# An antibody Fv against a redox disulfide domain protein

The target is a hybrid cluster protein-associated redox disulfide domain protein from Bacillota, or possibly one domain of it. The binder is an antibody Fv, with a heavy and a light chain. All structures here are computed, and every change in binding is a model's estimate of the interface rather than a measurement.

Target: MYRKKNTNTLQRCLEEEIIMLKSILKKFEDMNDTVTQDMLVGDIVRLHPEVVDTLLAQGMHCLGCPSSQKESLANACMVHGLDPEKITTAVNVAIQANKQ

Starting design: VH: EVQLVESGGGLVQPGGSLRLSCEASEIPISENSMNWVRQAPGKGLEWVSIIFLNGYIKYADSVKGRFTISRDNSKNTMYLQMNSLRAEDTAVYYCARLEFFDSRLFWGQGTLVTVSS VL: QSVLTQPPSVSAAPGQKVTISCSGSSSKIGNSYISWYQQLPGTAPKLLIYDNNKRASGIPDRFSGSKSGTSATLGITGLQTGDEADYYCGTFDIGRQKAVFGGGTKLTVL

Folding the sequences together gives this model.
Amino acid sequence: MYRKKNTNTLQRCLEEEIIMLKSILKKFEDMNDTVTQDMLVGDIVRLHPEVVDTLLAQGMHCLGCPSSQKESLANACMVHGLDPEKITTAVNVAIQANKQ
Amino acid sequence: EVQLVESGGGLVQPGGSLRLSCEASEIPISENSMNWVRQAPGKGLEWVSIIFLNGYIKYADSVKGRFTISRDNSKNTMYLQMNSLRAEDTAVYYCARLEFFDSRLFWGQGTLVTVSS
Amino acid sequence: QSVLTQPPSVSAAPGQKVTISCSGSSSKIGNSYISWYQQLPGTAPKLLIYDNNKRASGIPDRFSGSKSGTSATLGITGLQTGDEADYYCGTFDIGRQKAVFGGGTKLTVL
């Protein structure tokens, strides 16, 4: 796949940019309803109280303590031995489910 | 100074209904998590309900299905609709603003609800 | 029964000091910000202490708070007759998404 830059490589770069643009546009449309790994746990539970049960069920049991509230979701996952991508996905599924 | 002012309390018979109001000054209720807490005569504090800033709502089990919390952001007012009232709902009802990150509550003056035949 | 446990009453003479305890599980005390509220007879609760040990605006330094393990403590020194009130500890339980209070402690100044 990674050969010298030729016509197929340029077309792939353009397709990757289109995919990235679609992702960026999606983020703008869903910004208030989408959690990212770099958000602080305190902000997540304040802005999206509906995900608290999901976080507890995934094993993140210390949501109210001072240190947890000021950690990113990614760092809190590392402290608890949890996969941040899996947790972030579960949280965003719960947010979408609550909108219905 | 921020103030929370409850109103709408009174005497009502069992099975009756009453709507409480909490008007806030100098803070927008839409940007705060707002609570109802009640205190029966001579008793302690009992949490009743919360409406979070995003509109998510939770109730105490003792009132679930009978009470409805709501807000009207244009009037900066929170409400508690109380239906199917029982004698054990007799209490002073306080609205309280939660400062979420340090769990402190700021209280109104309270409004008395008496449920009696 | 209350999740947070307080003694039902305490008393001391004017000028003395008193402490009021608030105990619970480590998940309720050790992992939480604890607040203390004063309720004078016939009035609404008023915030005294937040963040375990920080005084609210206008609260004199004779009121103090601390937290250790599964216990939080309100300390009042230089007792005055105007300190006669009910005192409540409380926190917001993020997991259960509700405020939680102790049963209250009646302070009598004799």
């Amino acid at each position: 796949m990674y050969r010298k830059k030729n016509t197929n490589t340029l077309q792939r770069c353009l397709e990757e940019e289109i995919i990235m643009l679609k992702s960026i546009l999606k983020k703008f449309e869903d910004m208030n309803d989408t959690v990212t790994q770099d958000m602080l746990v305190g902000d997540i539970v304040r802005l999206h109280p509906e995900v608290v049960d999901t976080l507890l069920a995934q094993g993140m049991h210390c949501l109210g303590c001072p240190s947890s509230q000021k950690e990113s979701l990614a760092n809190a996952c590392m402290v608890h031995g949890l996969d941040p991508e899996k947790i972030t996905t579960a949280v965003n599924v719960a947010i979408q489910a609550n909108k219905q | 100074e921020v103030q929370l002012v409850e109103s709408g309390g009174g005497l009502v018979q069992p099975g009756g209904s009453l709507r409480l109001s909490c008007e806030a000054s100098e803070i927008p209720i839409s940007e705060n998590s707002m609570n109802w807490v009640r205190q029966a005569p001579g008793k302690g504090l009992e949490w009743v309900s919360i409406i979070f800033l995003n509109g998510y709502i939770k109730y105490a089990d003792s009132v679930k299905g009978r009470f409805t919390i709501s807000r009207d952001n244009s009037k900066n007012t929170m409400y508690l609709q109380m239906n199917s009232l029982r004698a054990e709902d007799t209490a002073v009802y306080y609205c309280a603003r939660l400062e979420f990150f340090d769990s402190r509550l700021f209280w109104g003056q309270g409004t008395l609800v008496t449920v009696s035949s | 029964q209350s999740v947070l446990t307080q003694p039902p009453s305490v008393s001391a003479a004017p000028g003395q000091k008193v402490t009021i305890s608030c105990s619970g599980s480590s998940s309720k005390i050790g992992n939480s910000y604890i607040s203390w509220y004063q309720q004078l007879p016939g009035t609404a609760p008023k915030l005294l202490i937040y963040d375990n040990n920080k005084r609210a605006s206008g609260i004199p330094d004779r009121f103090s708070g601390s937290k250790s393990g599964t216990s939080a403590t309100l300390g009042i020194t230089g007792l005055q007759t105007g300190d006669e009130a009910d005192y409540y500890c409380g926190t917001f339980d993020i997991g259960r998404q509700k405020a939680v209070f102790g049963g209250g402690t009646k302070l009598t100044v004799l």

Residues are numbered sequentially along each chain, without an antibody numbering scheme.

The heavy chain sits over a largely helical stretch of the target, from G42 to E50. In CDR-H2, F52, N54 and Y56 gather around target P49, while L53 reaches target R46. In CDR-H3, F100 and F101 cover target G42, V45 and R46. The light chain meets target C62 to P66 through N31, Y33 and I94, and its Q97 reaches across to target P49 and V52.

Each mutant is built on the running best and compared with it.

## The light-chain loops and CDR-H2

The first mutant is light N31→D + Q97→L. N31 lies against target C62 and C65, sharing a backbone-to-backbone hydrogen bond with C65. Q97 touches target V52 and hydrogen-bonds to the backbone of P49.

The mutant is predicted to bind more tightly than the starting design and becomes the running best. D31 still touches C65 but gives up C62 and the hydrogen bond, and light I94 loses contact with target V45. L97 rests against P49 and V52. Leucine plausibly suits that nonpolar patch better than glutamine, though the credit cannot be divided between the swaps.

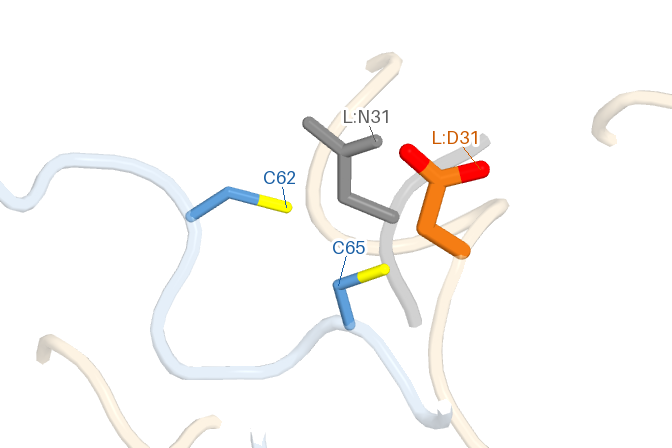
Light N31→D beside target C62 and C65, with the old side chain gray, the new one orange and target residues blue, as in all the close-ups. Each close-up shows one of several predicted models, with close polar atoms joined by dashes; the description keeps to bonds found in a majority of the models.

Next comes heavy N54→M + light S32→D. N54 hydrogen-bonds to target E50 and the backbone of L47, while S32 only grazes target G64.

In the model, this pair seems strongly unfavorable to binding, and it is dropped. The antibody can no longer be placed reliably, so new contacts cannot be read. Methionine cannot reproduce the hydrogen bonds of asparagine's amide, a likely cost, although the added charge on the light chain may also matter.

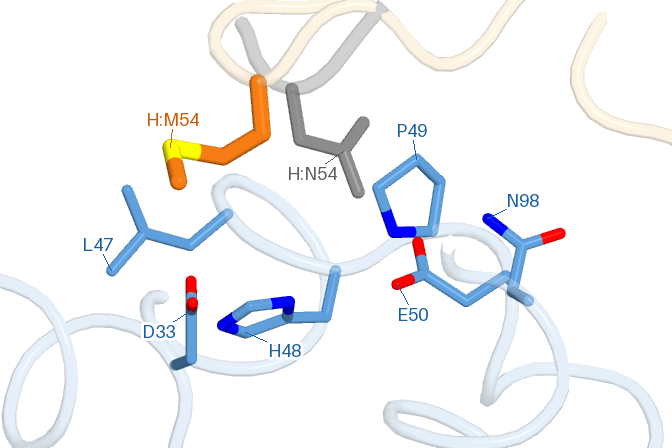
Heavy N54→M near target L47, H48, P49, E50 and N98.

In heavy F52→L + Y56→E, both swaps replace rings that lie against target P49. Y56 also touches target E50.

Applied to this binder, the pair is predicted to be highly detrimental, and it is set aside. The binding arrangement becomes uncertain. Aromatic faces pack well against proline, so losing both rings may strip P49 of its cover. A glutamate at heavy 56 could also repel target E50.

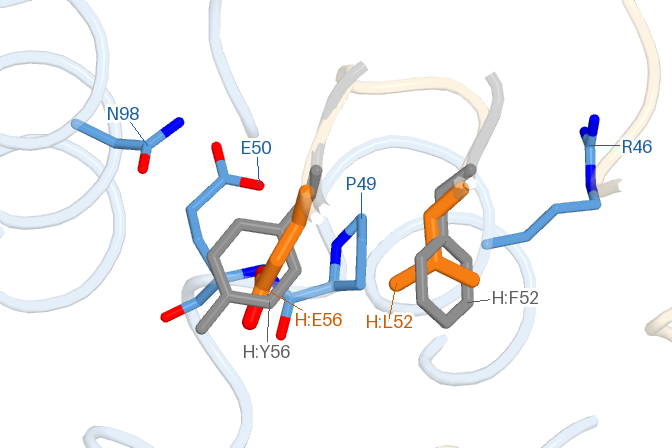
Heavy F52→L + Y56→E, overlaid on the earlier pose, with target R46, P49, E50 and N98.

Light D31→F + I94→Q changes the residues facing the target's loop. D31 touches target C65, and I94 nestles against target L63 and G64.

The pair is worth a look because it sharply impairs predicted binding, and it is not kept. No dependable model of the complex emerges. Glutamine may be too polar beside L63, or phenylalanine too bulky beside C65.

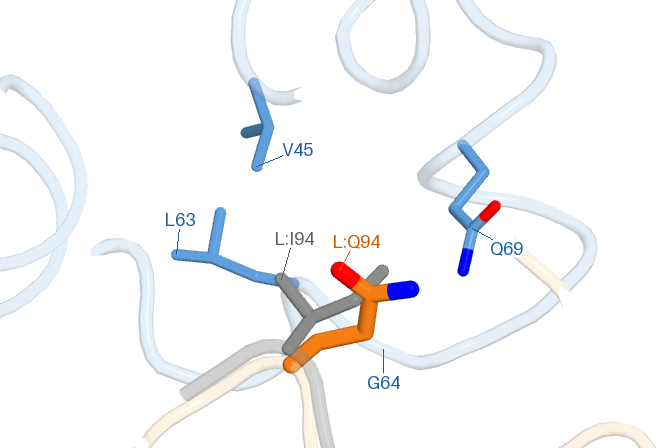
Light I94→Q, overlaid on the earlier pose, with target V45, L63, G64 and Q69.

## The heavy-chain loops and light-chain periphery

Heavy S33→D + F100→M pairs a CDR-H1 residue that has no steady target contact with a CDR-H3 ring lying against target V45 and R46.

This complex is predicted to be tighter than the running best, and both swaps are carried forward. Heavy D33 stays clear of the target and M100 only brushes V45, but neighboring F101 now packs against V45. A flexible methionine may give that ring room to settle. An indirect effect of the aspartate is also possible.

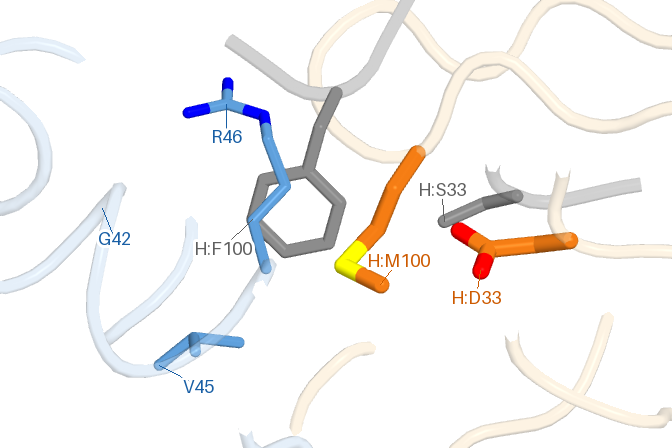
Heavy F100→M + S33→D with target G42, V45 and R46.

Heavy N54→Y + Y56→K returns to CDR-H2. N54 touches target P49 and hydrogen-bonds to L47 and E50, while Y56 now lies against target P49, E50 and N98.

Placed in the running best, these swaps appear very unfavorable to predicted binding and are discarded. The model finds no trustworthy placement. Lysine might in principle pair with E50, but any such benefit probably cannot offset losing both the ring at 56 and the compact amide at 54.

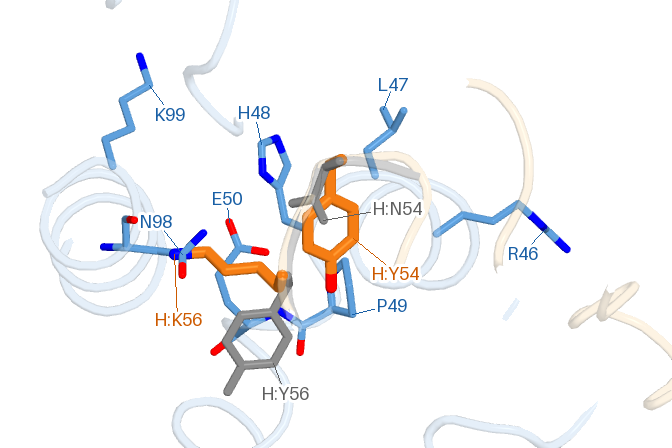
Heavy N54→Y + Y56→K, overlaid on the earlier pose, with target R46 to E50, N98 and K99.

Light N53→S + R96→S shortens side chains in CDR-L2 and CDR-L3. Neither steadily touches the target.

The pair is predicted to be roughly neutral, so the running best stands. Neither serine makes a lasting contact, which may explain why even removing a positive charge matters little here.

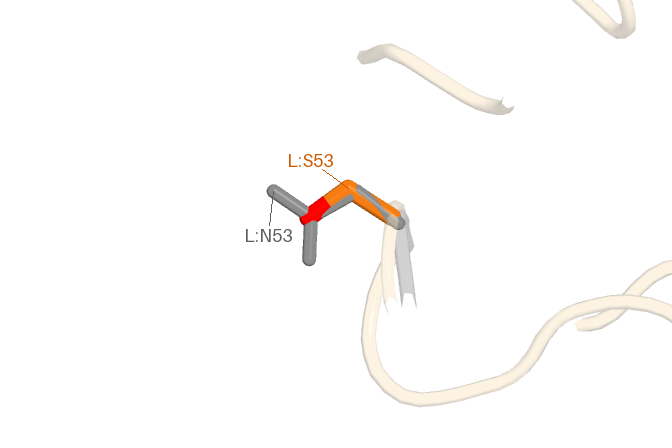
Light N53→S, with no target residue close enough to show.

Heavy F52→Y + N54→Y adds a hydroxyl to the ring facing target P49 and again replaces the asparagine bonded to target L47 and E50.

This mutant is instructive because predicted binding falls steeply, and it is left behind. Its position on the target is uncertain. Every mutant that replaces heavy N54, whether with methionine or tyrosine, has fared badly. That suggests a need for a small hydrogen-bonding side chain, although each also carries another swap.

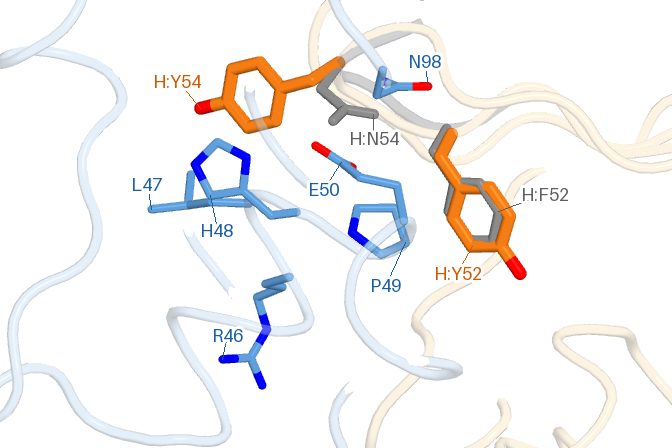
Heavy F52→Y + N54→Y, overlaid on the earlier pose, with target R46 to E50 and N98.

Heavy Y56→W + F101→W enlarges two aromatic side chains. Y56 touches target P49, E50 and N98, and F101 spans target G42, V45, R46 and Q69.

The mutant is predicted to bind less tightly than the running best and is not adopted. W56 keeps P49 and E50 and hydrogen-bonds to N98. W101 touches G42 and bonds to its backbone, but loses V45, R46 and Q69. Light D31 regains the backbone bond to target C65. The new hydrogen bonds apparently do not repay the broad packing that phenylalanine supplied.

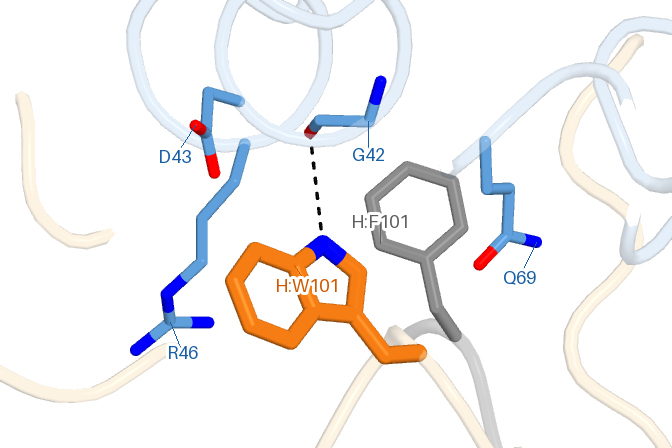
Heavy F101→W, with the old binder overlaid on the new pose, near target G42, D43, R46 and Q69.

## The CDR1 loops and their surroundings

Light K28→I + S32→N alters CDR-L1 at positions that have no steady contact with the target in the running best.

The swaps seem inconsequential for predicted binding and are not retained. Both new side chains also stay off the target, so their chemistry probably has little to act on.

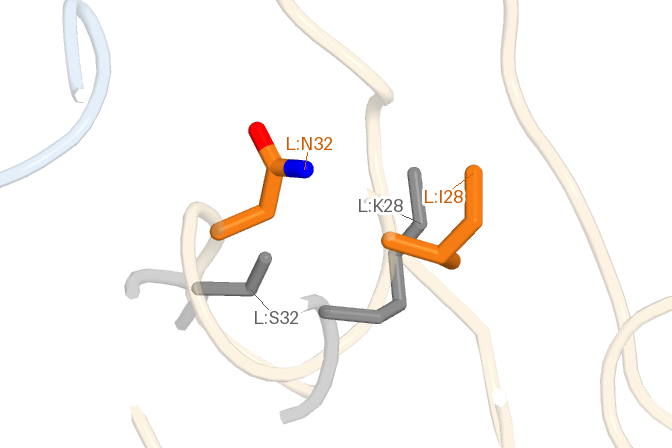
Light K28→I + S32→N, with no target residue within drawing range.

Heavy L53→A + light Y33→S trims two side chains. L53 by now only skims target R46, while Y33 rests against target P66.

Applied to this binder, the pair is predicted to be beneficial, and the mutant becomes the running best. Neither A53 nor light S33 holds a steady contact, so the contacts do not explain the gain. Less bulk at the edges might help the central residues seat, but that is conjecture, and neither swap is tested alone.

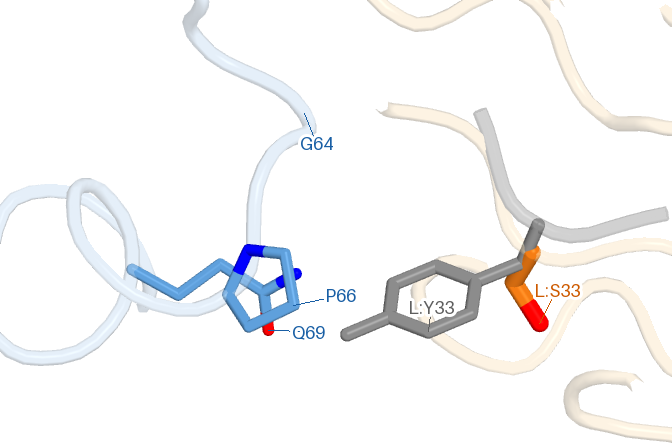
Light Y33→S near target G64, P66 and Q69.

Heavy L105→M + light G30→E changes CDR-H3 and CDR-L1 residues that make no regular contact with the target.

The point of interest is that predicted binding hardly moves, despite the added charge, and the running best is unchanged. M105 and E30 likewise stay out of contact, which probably accounts for the tolerance.

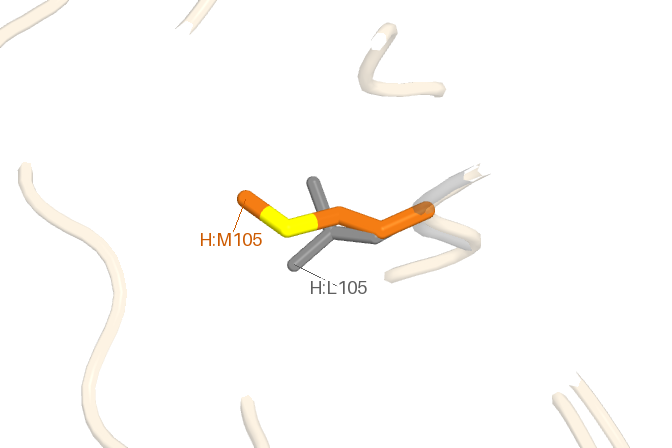
Heavy L105→M, with no target residue nearby to draw.

Heavy P28→T + L105→M combines the same methionine with a swap in CDR-H1. Neither original residue has a lasting target contact.

The mutant is predicted to bind about as tightly as the running best and is not taken forward. The new residues remain off the target. Heavy Y56 picks up target N98, a contact that comes and goes between models, with no evident benefit.

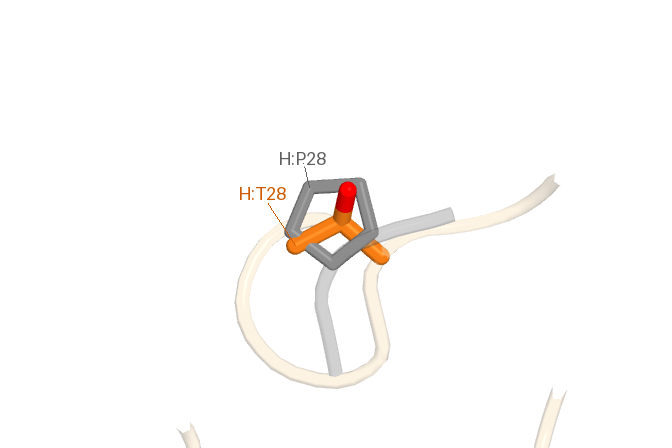
Heavy P28→T, with no target residue in range.

Heavy N32→Y + light I34→V changes a residue in each CDR1 loop, neither of them in steady contact with the target.

In the model, the pair seems to make little difference, and the running best stays. Neither replacement engages the target, though heavy Y56 again touches target N98. An extra aromatic ring appears to offer little without a surface to lie against.

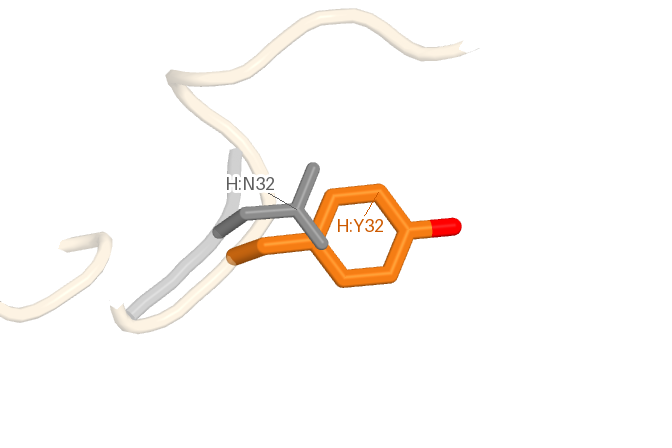
Heavy N32→Y, with no target residue close enough to appear.

## CDR-H3 and the light-chain loops

Heavy F101→W + light I94→E alters both CDR3 loops. F101 covers target G42, V45, R46 and Q69, and I94 lies against target L63 and G64.

These swaps are predicted to be severely detrimental and are rejected. E94 forms a salt bridge with R46 and a hydrogen bond to Q69, but leaves L63 and G64. W101 retains only R46, which heavy M100 now also touches. The polar gains probably fail to replace the lost nonpolar packing. That fits the earlier mutants carrying W101 or light Q94, though none isolates either position.

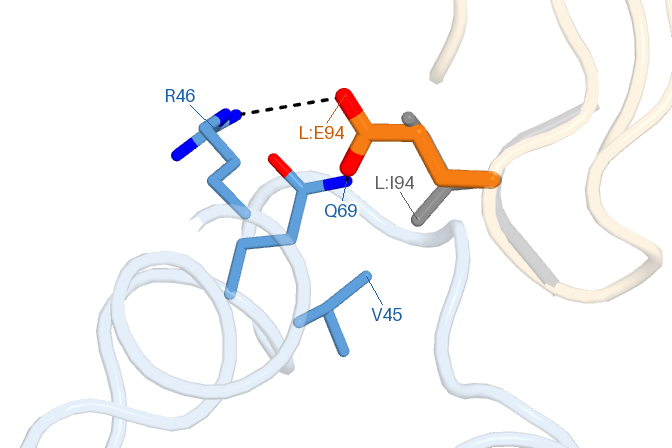
Light I94→E, with the old binder overlaid on the new pose, near target V45, R46 and Q69.

Light S32→N + N53→S brings together swaps already seen with other partners. Neither original residue steadily meets the target.

The pair is notable for leaving predicted binding about where it is, and it is not kept. N32 just brushes target G64 and S53 stays clear, presumably too little contact to matter.

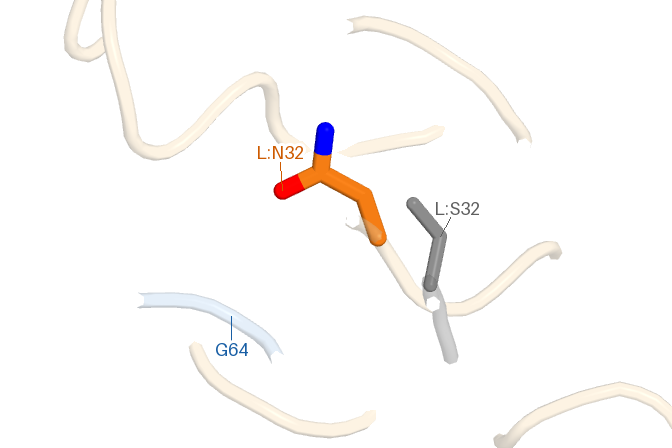
Light S32→N beside target G64.

## The whole interface

The best design overall carries heavy S33→D + L53→A + F100→M and light N31→D + Y33→S + Q97→L. It is predicted to bind far better than the starting design, and its interface is modelled with confidence.

Final design: VH: EVQLVESGGGLVQPGGSLRLSCEASEIPISENDMNWVRQAPGKGLEWVSIIFANGYIKYADSVKGRFTISRDNSKNTMYLQMNSLRAEDTAVYYCARLEMFDSRLFWGQGTLVTVSS VL: QSVLTQPPSVSAAPGQKVTISCSGSSSKIGDSSISWYQQLPGTAPKLLIYDNNKRASGIPDRFSGSKSGTSATLGITGLQTGDEADYYCGTFDIGRLKAVFGGGTKLTVL

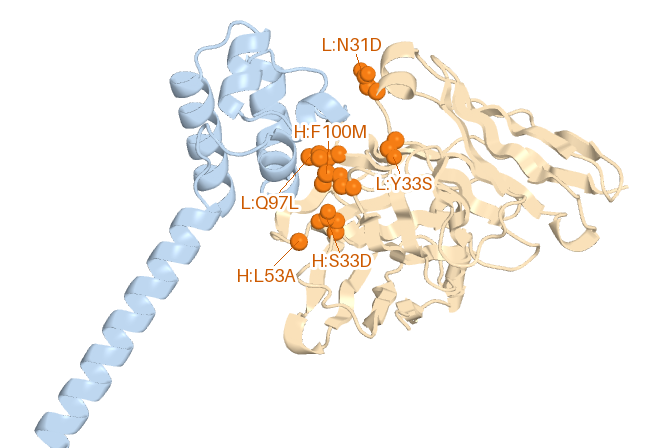
The whole final complex, with the target pale blue, the binder pale orange and side chains that differ from the start shown as orange spheres.

The predictions favor a close, largely nonpolar fit around target P49: aromatic rings at heavy 52 and 56, and leucine at light 97, which also reaches target V52. Beside them, they favor asparagine at heavy 54, hydrogen-bonded to target E50 and the backbone of L47. Phenylalanine at heavy 101 covers target G42, V45, R46 and Q69. On the target's loop, isoleucine at light 94 meets L63 and G64, and a compact aspartate at light 31 touches C65.

Around this core, the favored design has small residues at heavy 53 and light 33 and a flexible methionine at heavy 100, while most swaps away from the target change little. Because all swaps come in pairs, these preferences remain inferences. The predictions argue against replacing heavy N54 with a larger side chain, removing the rings around target P49, enlarging heavy F101 to tryptophan, or making light 94 polar, even when that gains a salt bridge.